The target is a bacterial type II toxin-antitoxin system RelE/ParE family toxin.

Target sequence: MRRTVVLSPDAVRQFRKLRAAERARVRDAMEASLANDDALVESRNRFRLRRPSEAAEFEFRIGDVRVFYRVAGRVVQVVLIGKKRGSSLVIEGKRFIL

Starting nanobody (VHH), numbered sequentially along the chain: QVQLQESGGGLVQAGGSLRLSCAASGQTFRVNAMGWFRQAPGKEREFVALIDWRDGDTYYADSVQGRFTISRDNAETTVYLQMNSLKPEDTAVYYCAAGERKSRGIIIILEYWGQGTQVTVSS

Computed backbone of the complex, before any changes:
Amino acid sequence: MRRTVVLSPDAVRQFRKLRAAERARVRDAMEASLANDDALVESRNRFRLRRPSEAAEFEFRIGDVRVFYRVAGRVVQVVLIGKKRGSSLVIEGKRFIL
Amino acid sequence: QVQLQESGGGLVQAGGSLRLSCAASGQTFRVNAMGWFRQAPGKEREFVALIDWRDGDTYYADSVQGRFTISRDNAETTVYLQMNSLKPEDTAVYYCAAGERKSRGIIIILEYWGQGTQVTVSS
Repeated sequence: MRRTVVLSPDAVRQFRKLRAAERARVRDAMEASLANDDALVESRNRFRLRRPSEAAEFEFRIGDVRVFYRVAGRVVQVVLIGKKRGSSLVIEGKRFIL
Repeated sequence: QVQLQESGGGLVQAGGSLRLSCAASGQTFRVNAMGWFRQAPGKEREFVALIDWRDGDTYYADSVQGRFTISRDNAETTVYLQMNSLKPEDTAVYYCAAGERKSRGIIIILEYWGQGTQVTVSS
């Protein structure tokens, strides 16, 4: 089953703040690993969150970029995009401890 | 620049039906996907339904599958959400979204959003 990837408003804003080359890599990776591979199955770069929330159940890793998503039938809803900085996750300038 | 205007929201009894409309205006020639999201108080905005122009493919959240139908008009810049068998859990502000399928993949960037229309389903 192939899924379409849809970015939430927060994720669109966060995606657009990535540098152009980084955006291209993240876009290609989401297509390959979230749309054309099974986004519900954990892998080397896809992980179920230990503390899932209403918004996100999984984390997908592309270099230092972190993509948080959930799956709704044939749709992968990307809810947040952030960057790992050391032991922290940075989303729109706010730090969160990983 | 694209502007989206939702209409059709209101108060309805559980089991009833409503039809939402979303009209896109402005520079709509690049719009090739439109859809609906909803947000209940205290919750994140969640996906409801999407239609894209390529094959007329439609996508639905599991919670609305079989009850809601998304469609578009022949002009390709207005979409509708037919909501049947409504439940109190469907109460939310419904937002129309529009955008473009980018790159060679199936990733959709929903760049444009409406201001929302309230749907309230009473028991």

All structures and effects described here come from comparing computed models of the complex, and none has been measured.

The first variant combines L50→T in the binder's CDR2 with R101→F in CDR3, and predicted affinity falls. In the starting design, L50 only grazes the target's T4 and V6, and R101 grazes T4. The variant cannot be placed on the target with confidence, so there are no new contacts to interpret, and neither mutation can be singled out. The starting design remains the reference.

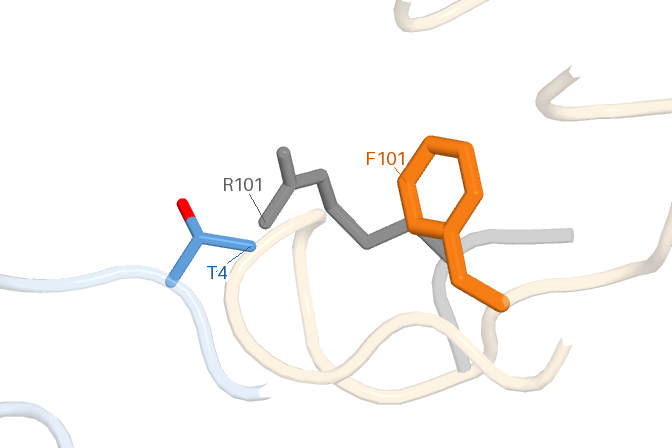
R101→F near the target's T4, with the old side chain in gray, the new one in orange and target residues in blue. These views use one predicted model apiece and draw its polar contacts as dashes; the text counts only contacts that most of the models share.

With D57→E in CDR2 and Y112→I in CDR3, predicted affinity rises. D57 has no consistent contact with the target, whereas E57, one methylene longer, forms a salt bridge with the target's R74. Position 112 makes no lasting contact as either residue. Elsewhere, the binder's I109 loses contact with the target's L7, and the binder's E111 no longer lies against the target's R16. The salt bridge is a plausible source of the gain, although the mutations are not tested separately. Both are carried into the new reference.

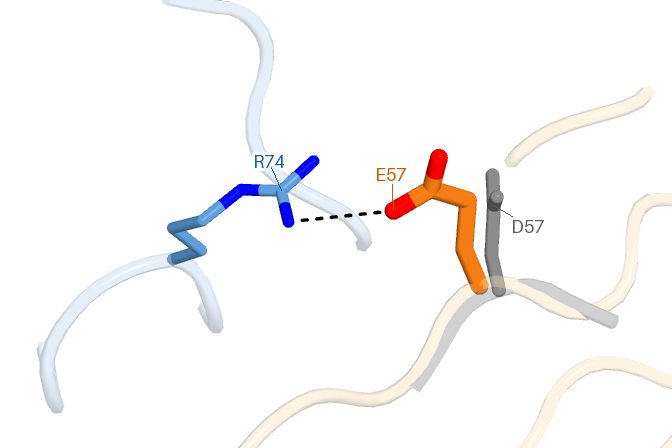
D57→E with the target's R74.

I106→R in CDR3 raises predicted affinity. The isoleucine rests against the target's R2, E31 and A35, with a backbone hydrogen bond to T4 and main-chain pairing with V5. Arginine keeps the R2 and A35 contacts and the V5 pairing, and its backbone now bonds to E31 in place of T4. The binder's Y59 and I108 gain a hydrogen bond and a side-chain contact, respectively, with the target's T4, while the binder's R104 loses a salt bridge to the target's D28. The gain may reflect better seating of the loop, since R106 forms no salt bridge of its own. This variant becomes the reference.

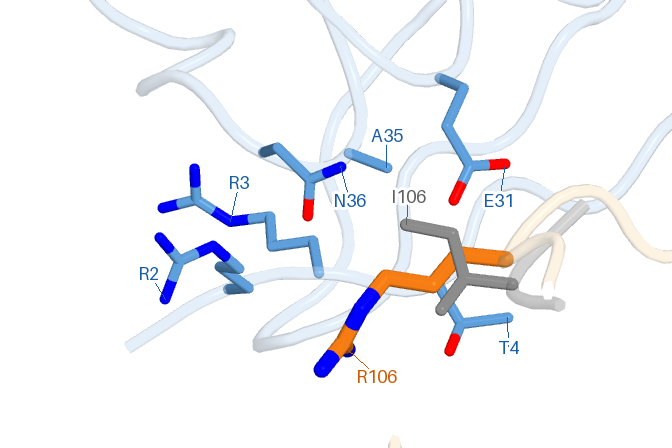
I106→R among the target's R2, R3, T4, E31, A35 and N36.

At the next CDR3 position, I107→E lowers predicted affinity sharply. I107 lies against V5 on a target strand and R27, M30 and E31 on a helix. Glutamate forms a salt bridge with R27, but gives up V5 and M30 and brings its negative charge close to E31. The main-chain bonds from binder R106 to target V5 and from binder I108 to target L7 also disappear. The salt bridge apparently cannot pay for the lost hydrophobic contact and backbone pairing.

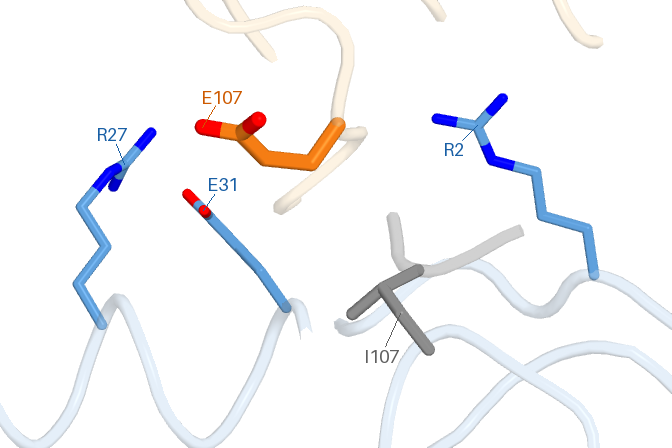
I107→E with the target's R2, R27 and E31, the old binder superimposed on the new pose.

Pairing I109→F with L110→G, both in CDR3, produces a large fall in predicted affinity. I109 touches the target's V12 and F15, and phenylalanine adds L7. Glycine makes a main-chain hydrogen bond with L7 but has no side chain to replace the leucine's contact with the target's V6. Uncovering V6 and making the loop more flexible could explain the loss, though a poor fit of the rigid ring at 109 cannot be excluded.

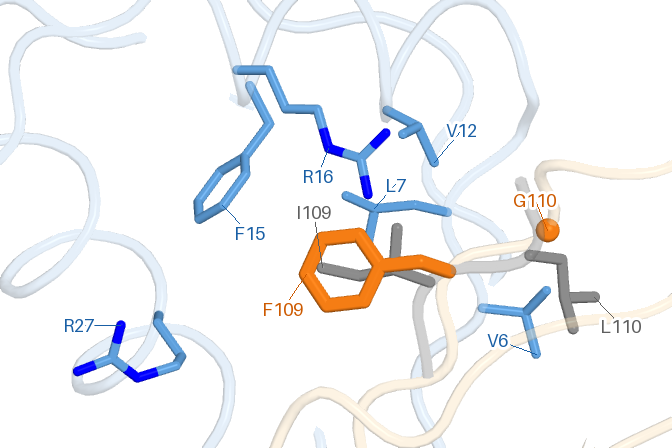
I109→F and L110→G with the target's V6, L7, V12, F15, R16 and R27.

Predicted affinity falls with R106→K. Lysine retains the contact with the target's A35 and the backbone bonds to V5 and E31, and adds one to T4, but it no longer lies against R2. Both residues are positive, so charge alone does not account for the preference. Arginine's longer reach and flat guanidinium group probably suit this site better.

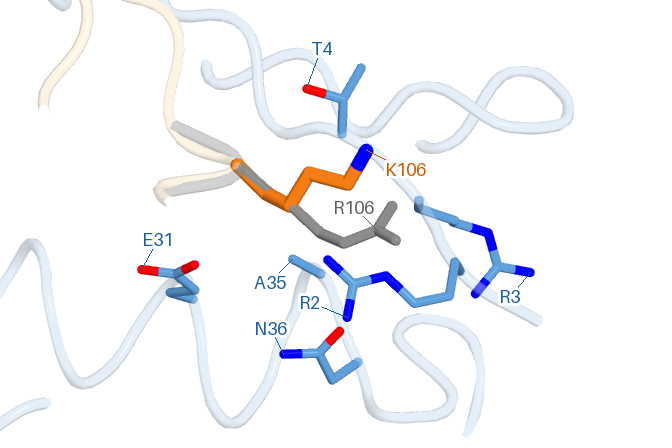
R106→K among the target's R2, R3, T4, E31, A35 and N36.

When R106→K is accompanied by L110→T, predicted affinity drops steeply. K106 again loses the close fit against the target's R2, while its positive charge stays near that residue. T110 gives up the target's V6 and only brushes L7 and V12. In the binder's framework, R45 and F47 lose their backbone bonds to the target's Q77, and E44 leaves the target's A55 and nears the like-charged D10. The fall exceeds that for lysine alone, which suggests that a small polar residue at 110 adds a cost of its own.

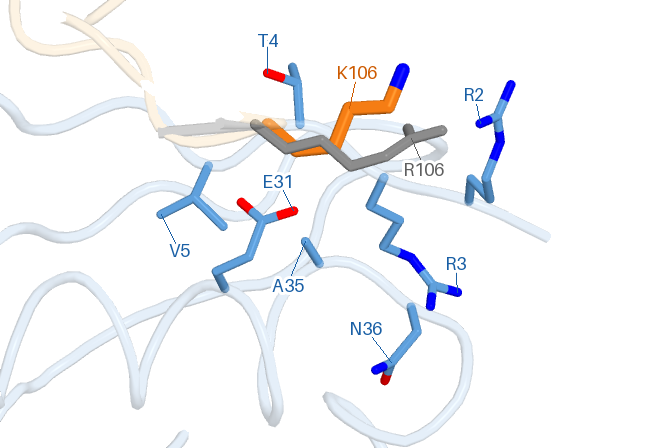
R106→K with the target's R2, R3, T4, V5, E31, A35 and N36.

The combination of L50→F in CDR2 and G105→D in CDR3 lowers predicted affinity. F50 makes firm contact with the target's T4, which leucine only skims. G105 lightly touches the target's E31, and aspartate there forms a salt bridge with R27 while sitting close to E31's negative charge. The binder's F47 also loses its backbone bond to the target's Q77. As at 107, repulsion from E31 may offset the bridge, but the cost could also come from losing glycine's flexibility or from the bulkier residue at 50.

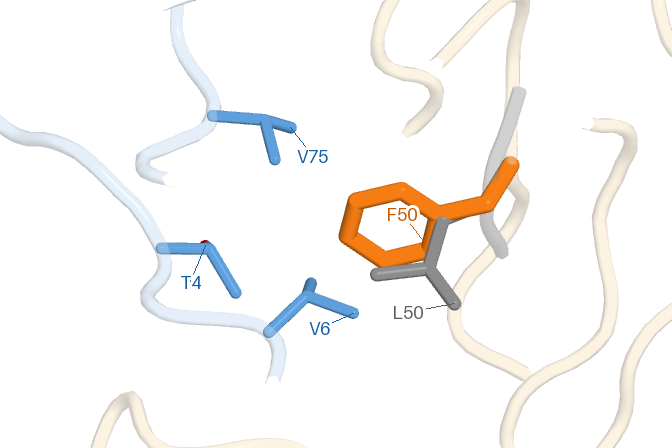
L50→F with the target's T4, V6 and V75.

Y59→D in CDR2, together with E111→A in CDR3, brings predicted affinity down. Y59 hydrogen-bonds to the target's T4 and lays its ring against T4, R74 and V75. Aspartate keeps the hydrogen bond and the V75 contact but covers neither T4 nor R74. Position 111 is only marginally in touch with the target's V12 and R16, before and after. Loss of the ring is the more visible explanation, though the alanine may contribute.

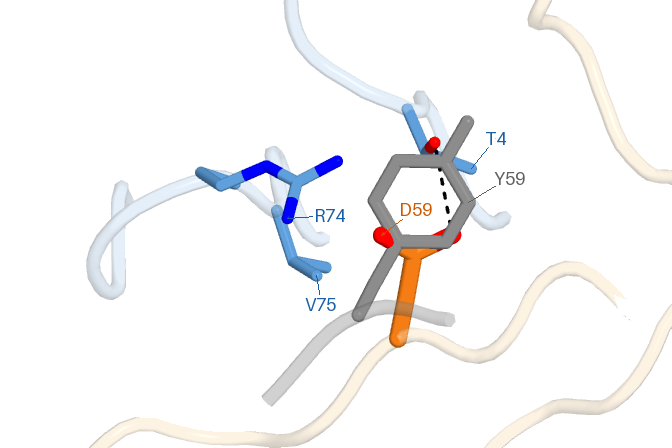
Y59→D with the target's T4, R74 and V75.

For L110→Y alone, predicted affinity falls. Tyrosine contacts the target's V6 just as leucine does, and the differences appear in the binder's framework. There, R45 and F47 lose their backbone bonds to the target's Q77, and E44 moves off the target's A55 and toward the negative D10. The larger, partly polar side chain may be disturbing how the framework meets the target.

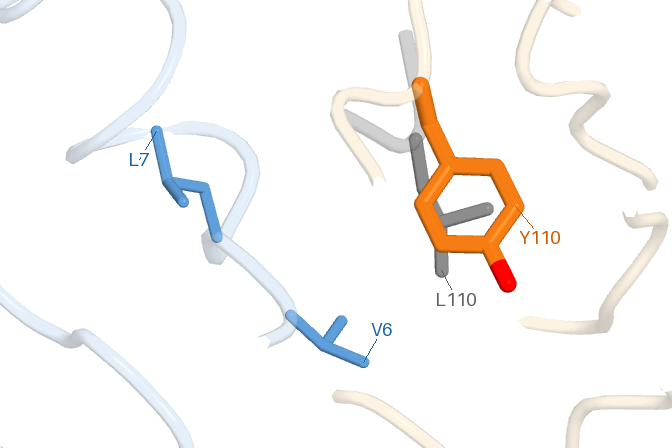
L110→Y with the target's V6 and L7.

L110→F leaves predicted affinity essentially unchanged, and the reference keeps its leucine. Phenylalanine also covers the target's V6. The framework's backbone bonds to the target's Q77 are lost again, but the binder's F47 now rests against Q77 and E44 stays in place. An aromatic ring is therefore tolerated at 110, which points to the hydroxyl as tyrosine's likely problem.

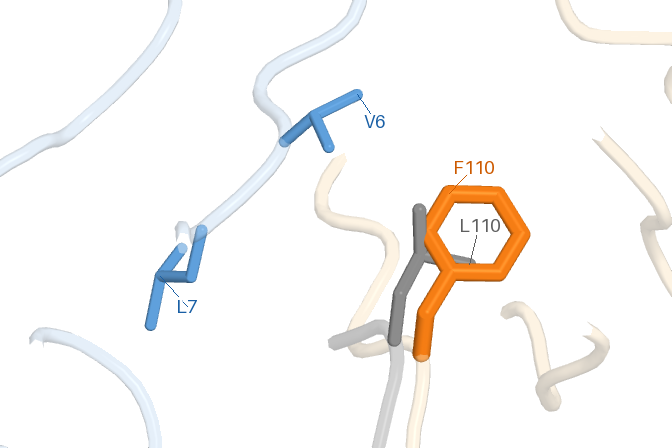
L110→F with the target's V6 and L7.

Y59→N causes a fall in predicted affinity. Asparagine retains only the contact with the target's V75, losing R74 and both the close fit and the hydrogen bond at T4. The binder's R106 picks up a hydrogen bond to T4, apparently without making up the difference. A short polar side chain seems unable to span the surface that tyrosine covers.

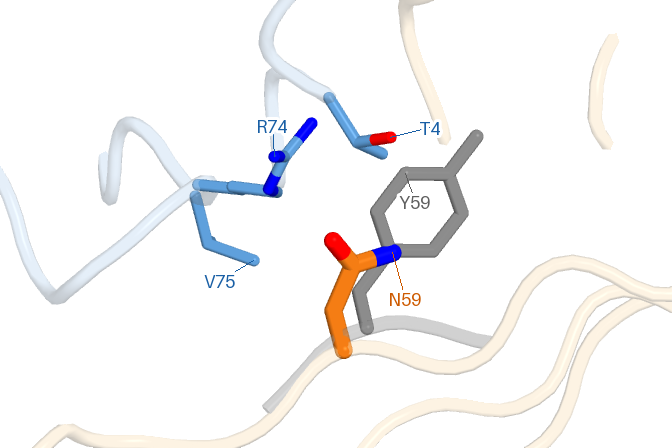
Y59→N with the target's T4, R74 and V75.

Predicted affinity rises with I109→M. Methionine keeps the isoleucine's contacts with the target's V12 and F15 and also reaches L7. Next to it, the binder's L110 gains a main-chain bond to L7 and a contact with the target's P9, and framework W113 settles against the target's S8. The binder's F37 loses the target's V6, and the backbone bonds from R45 and F47 to the target's Q77 are lost too. A flexible, unbranched side chain plausibly fills this hydrophobic patch while letting the loop pair further along the target strand. M109 joins the reference.

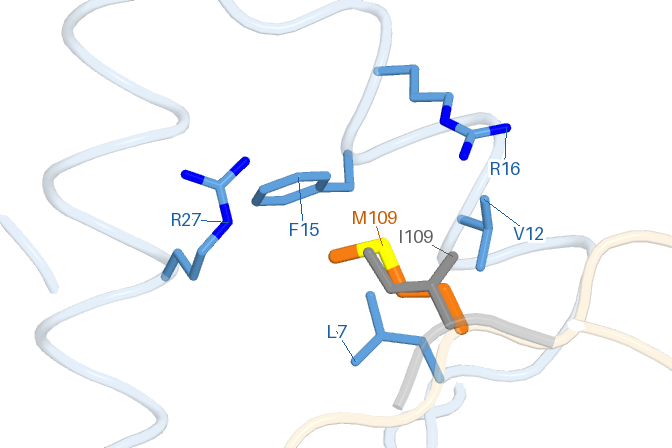
I109→M with the target's L7, V12, F15, R16 and R27.

I108→L in CDR3 cuts predicted affinity substantially. Both residues pair through their backbone with the target's V5 and L7, but isoleucine leans on T4 and leucine on V6. The binder also loses the Y59 hydrogen bond to the target's T4, along with the contacts of I107 with target R27 and of L110 with target P9, despite some gains elsewhere. Isoleucine's β-branched shape favors an extended strand and may help position its neighbors, though the contacts do not fully explain so large an effect.

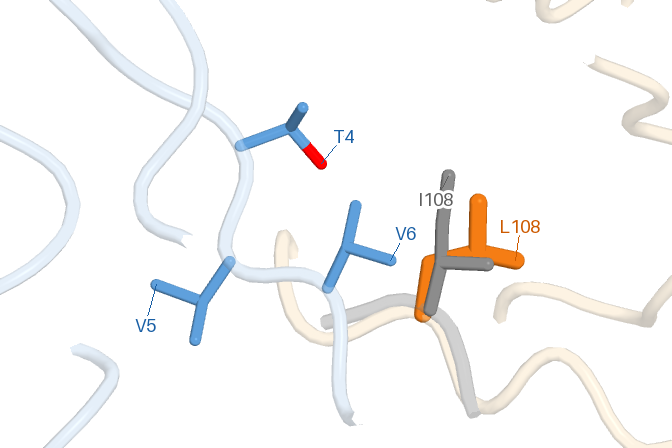
I108→L with the target's T4, V5 and V6.

With Y59→F, predicted affinity falls. The ring still covers the target's T4, R74 and V75, but without the hydroxyl the hydrogen bond to T4 is gone. The binder's K102 also comes close to the like-charged R27 of the target. Together with the earlier variants at 59, this suggests that both the ring and the hydroxyl contribute.

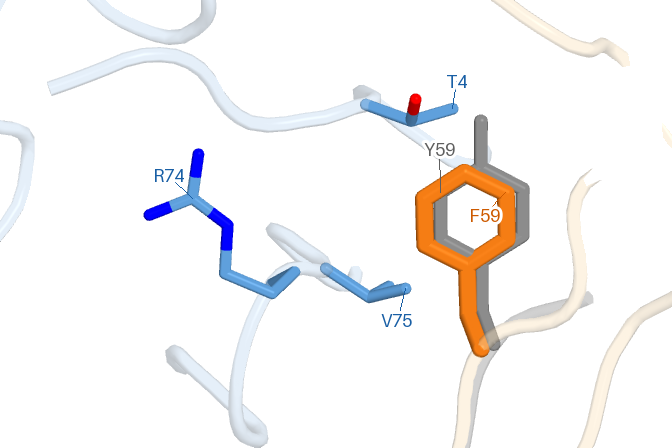
Y59→F with the target's T4, R74 and V75.

The double mutation I107→A and I108→S lowers predicted affinity. Alanine keeps the target's E31 but loses R27 and M30. Serine is only faintly in contact with the target's T4 and V5, and the main-chain pairing with V5 and L7 is lost. The binder shifts on the target, rearranging its framework contacts and losing the Y59 hydrogen bond to T4. The two isoleucines probably anchor the loop, but their shares of the loss cannot be separated here.

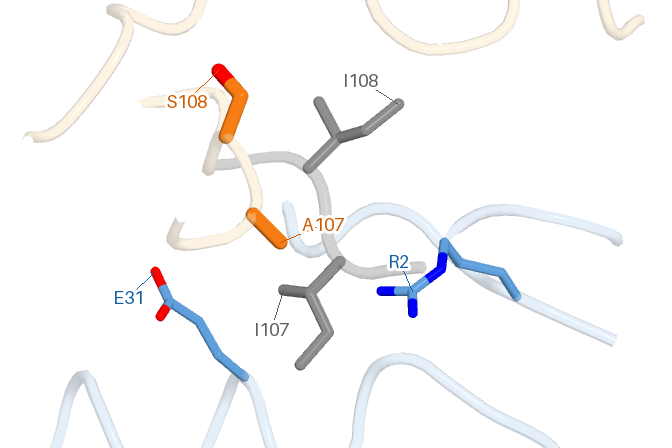
I107→A and I108→S with the target's R2 and E31, the old binder superimposed on the new pose.

Combining Y59→R with I107→V gives a steep fall in predicted affinity. R59 keeps the hydrogen bond to the target's T4 and the contact with V75, but loses the ring's fit against T4 and R74. V107 retains the target's M30 and E31 and gains V5 and a backbone bond to E31, yet no longer reaches R27. The binder's L110 and W113 also lose the target's P9 and S8, respectively, and R106 loses a hydrogen bond to the backbone of the target's R3. Either mutation, or both, could be responsible.

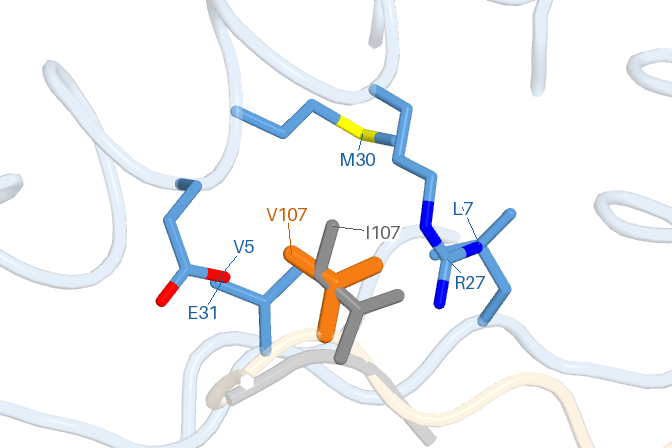
I107→V with the target's V5, L7, R27, M30 and E31.

The best design overall carries D57→E, I106→R, I109→M and Y112→I. Its interface is modelled with confidence, and its predicted affinity is far above that of the starting nanobody.

Final sequence: QVQLQESGGGLVQAGGSLRLSCAASGQTFRVNAMGWFRQAPGKEREFVALIDWRDGETYYADSVQGRFTISRDNAETTVYLQMNSLKPEDTAVYYCAAGERKSRGRIIMLEIWGQGTQVTVSS

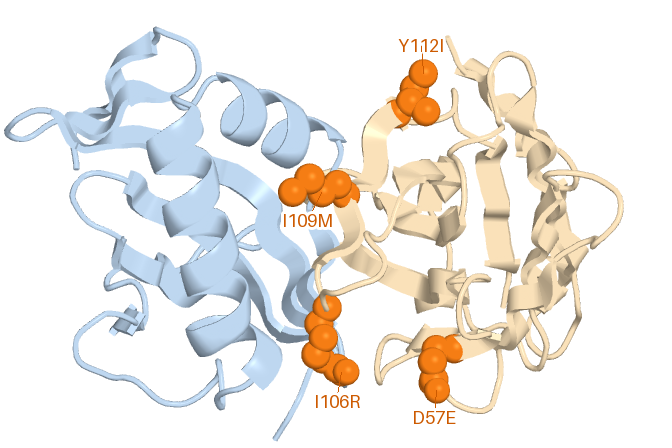
The whole final complex, with the target in pale blue, the binder in pale orange and the side chains that differ from the start as orange spheres.

The predictions favor a CDR3 that runs along the target strand from T4 to L7, with binder residues 106, 108 and 110 pairing with its main chain. Arginine is preferred at 106, against the target's R2 and A35. Isoleucine suits both 107, against the target's R27, M30 and E31, and 108, against T4. Position 109 does best with a flexible hydrophobic residue, methionine, reaching the target's L7, V12 and F15, and 110 needs a sizeable nonpolar one, leucine or phenylalanine, over V6.

In CDR2, the models favor tyrosine at 59, with its ring over the target's T4, R74 and V75 and its hydroxyl bonded to T4. Glutamate at 57 arrives in a favorable pair of mutations, although its salt bridge to the target's R74 is not among the final model's contacts. That model also has binder E111 bridging to target R16, and framework F37, K43, E44, F47 and W113 resting on the target's S8, P9, E54, A55, V75 and Q77.

The predictions argue against acidic residues beside the target's E31, even when they bridge to R27, and against small or polar residues at binder positions 107, 108 and 110. Conservative substitutions are not automatically safe either, since lysine at 106, leucine at 108 and phenylalanine at 59 each lower predicted affinity.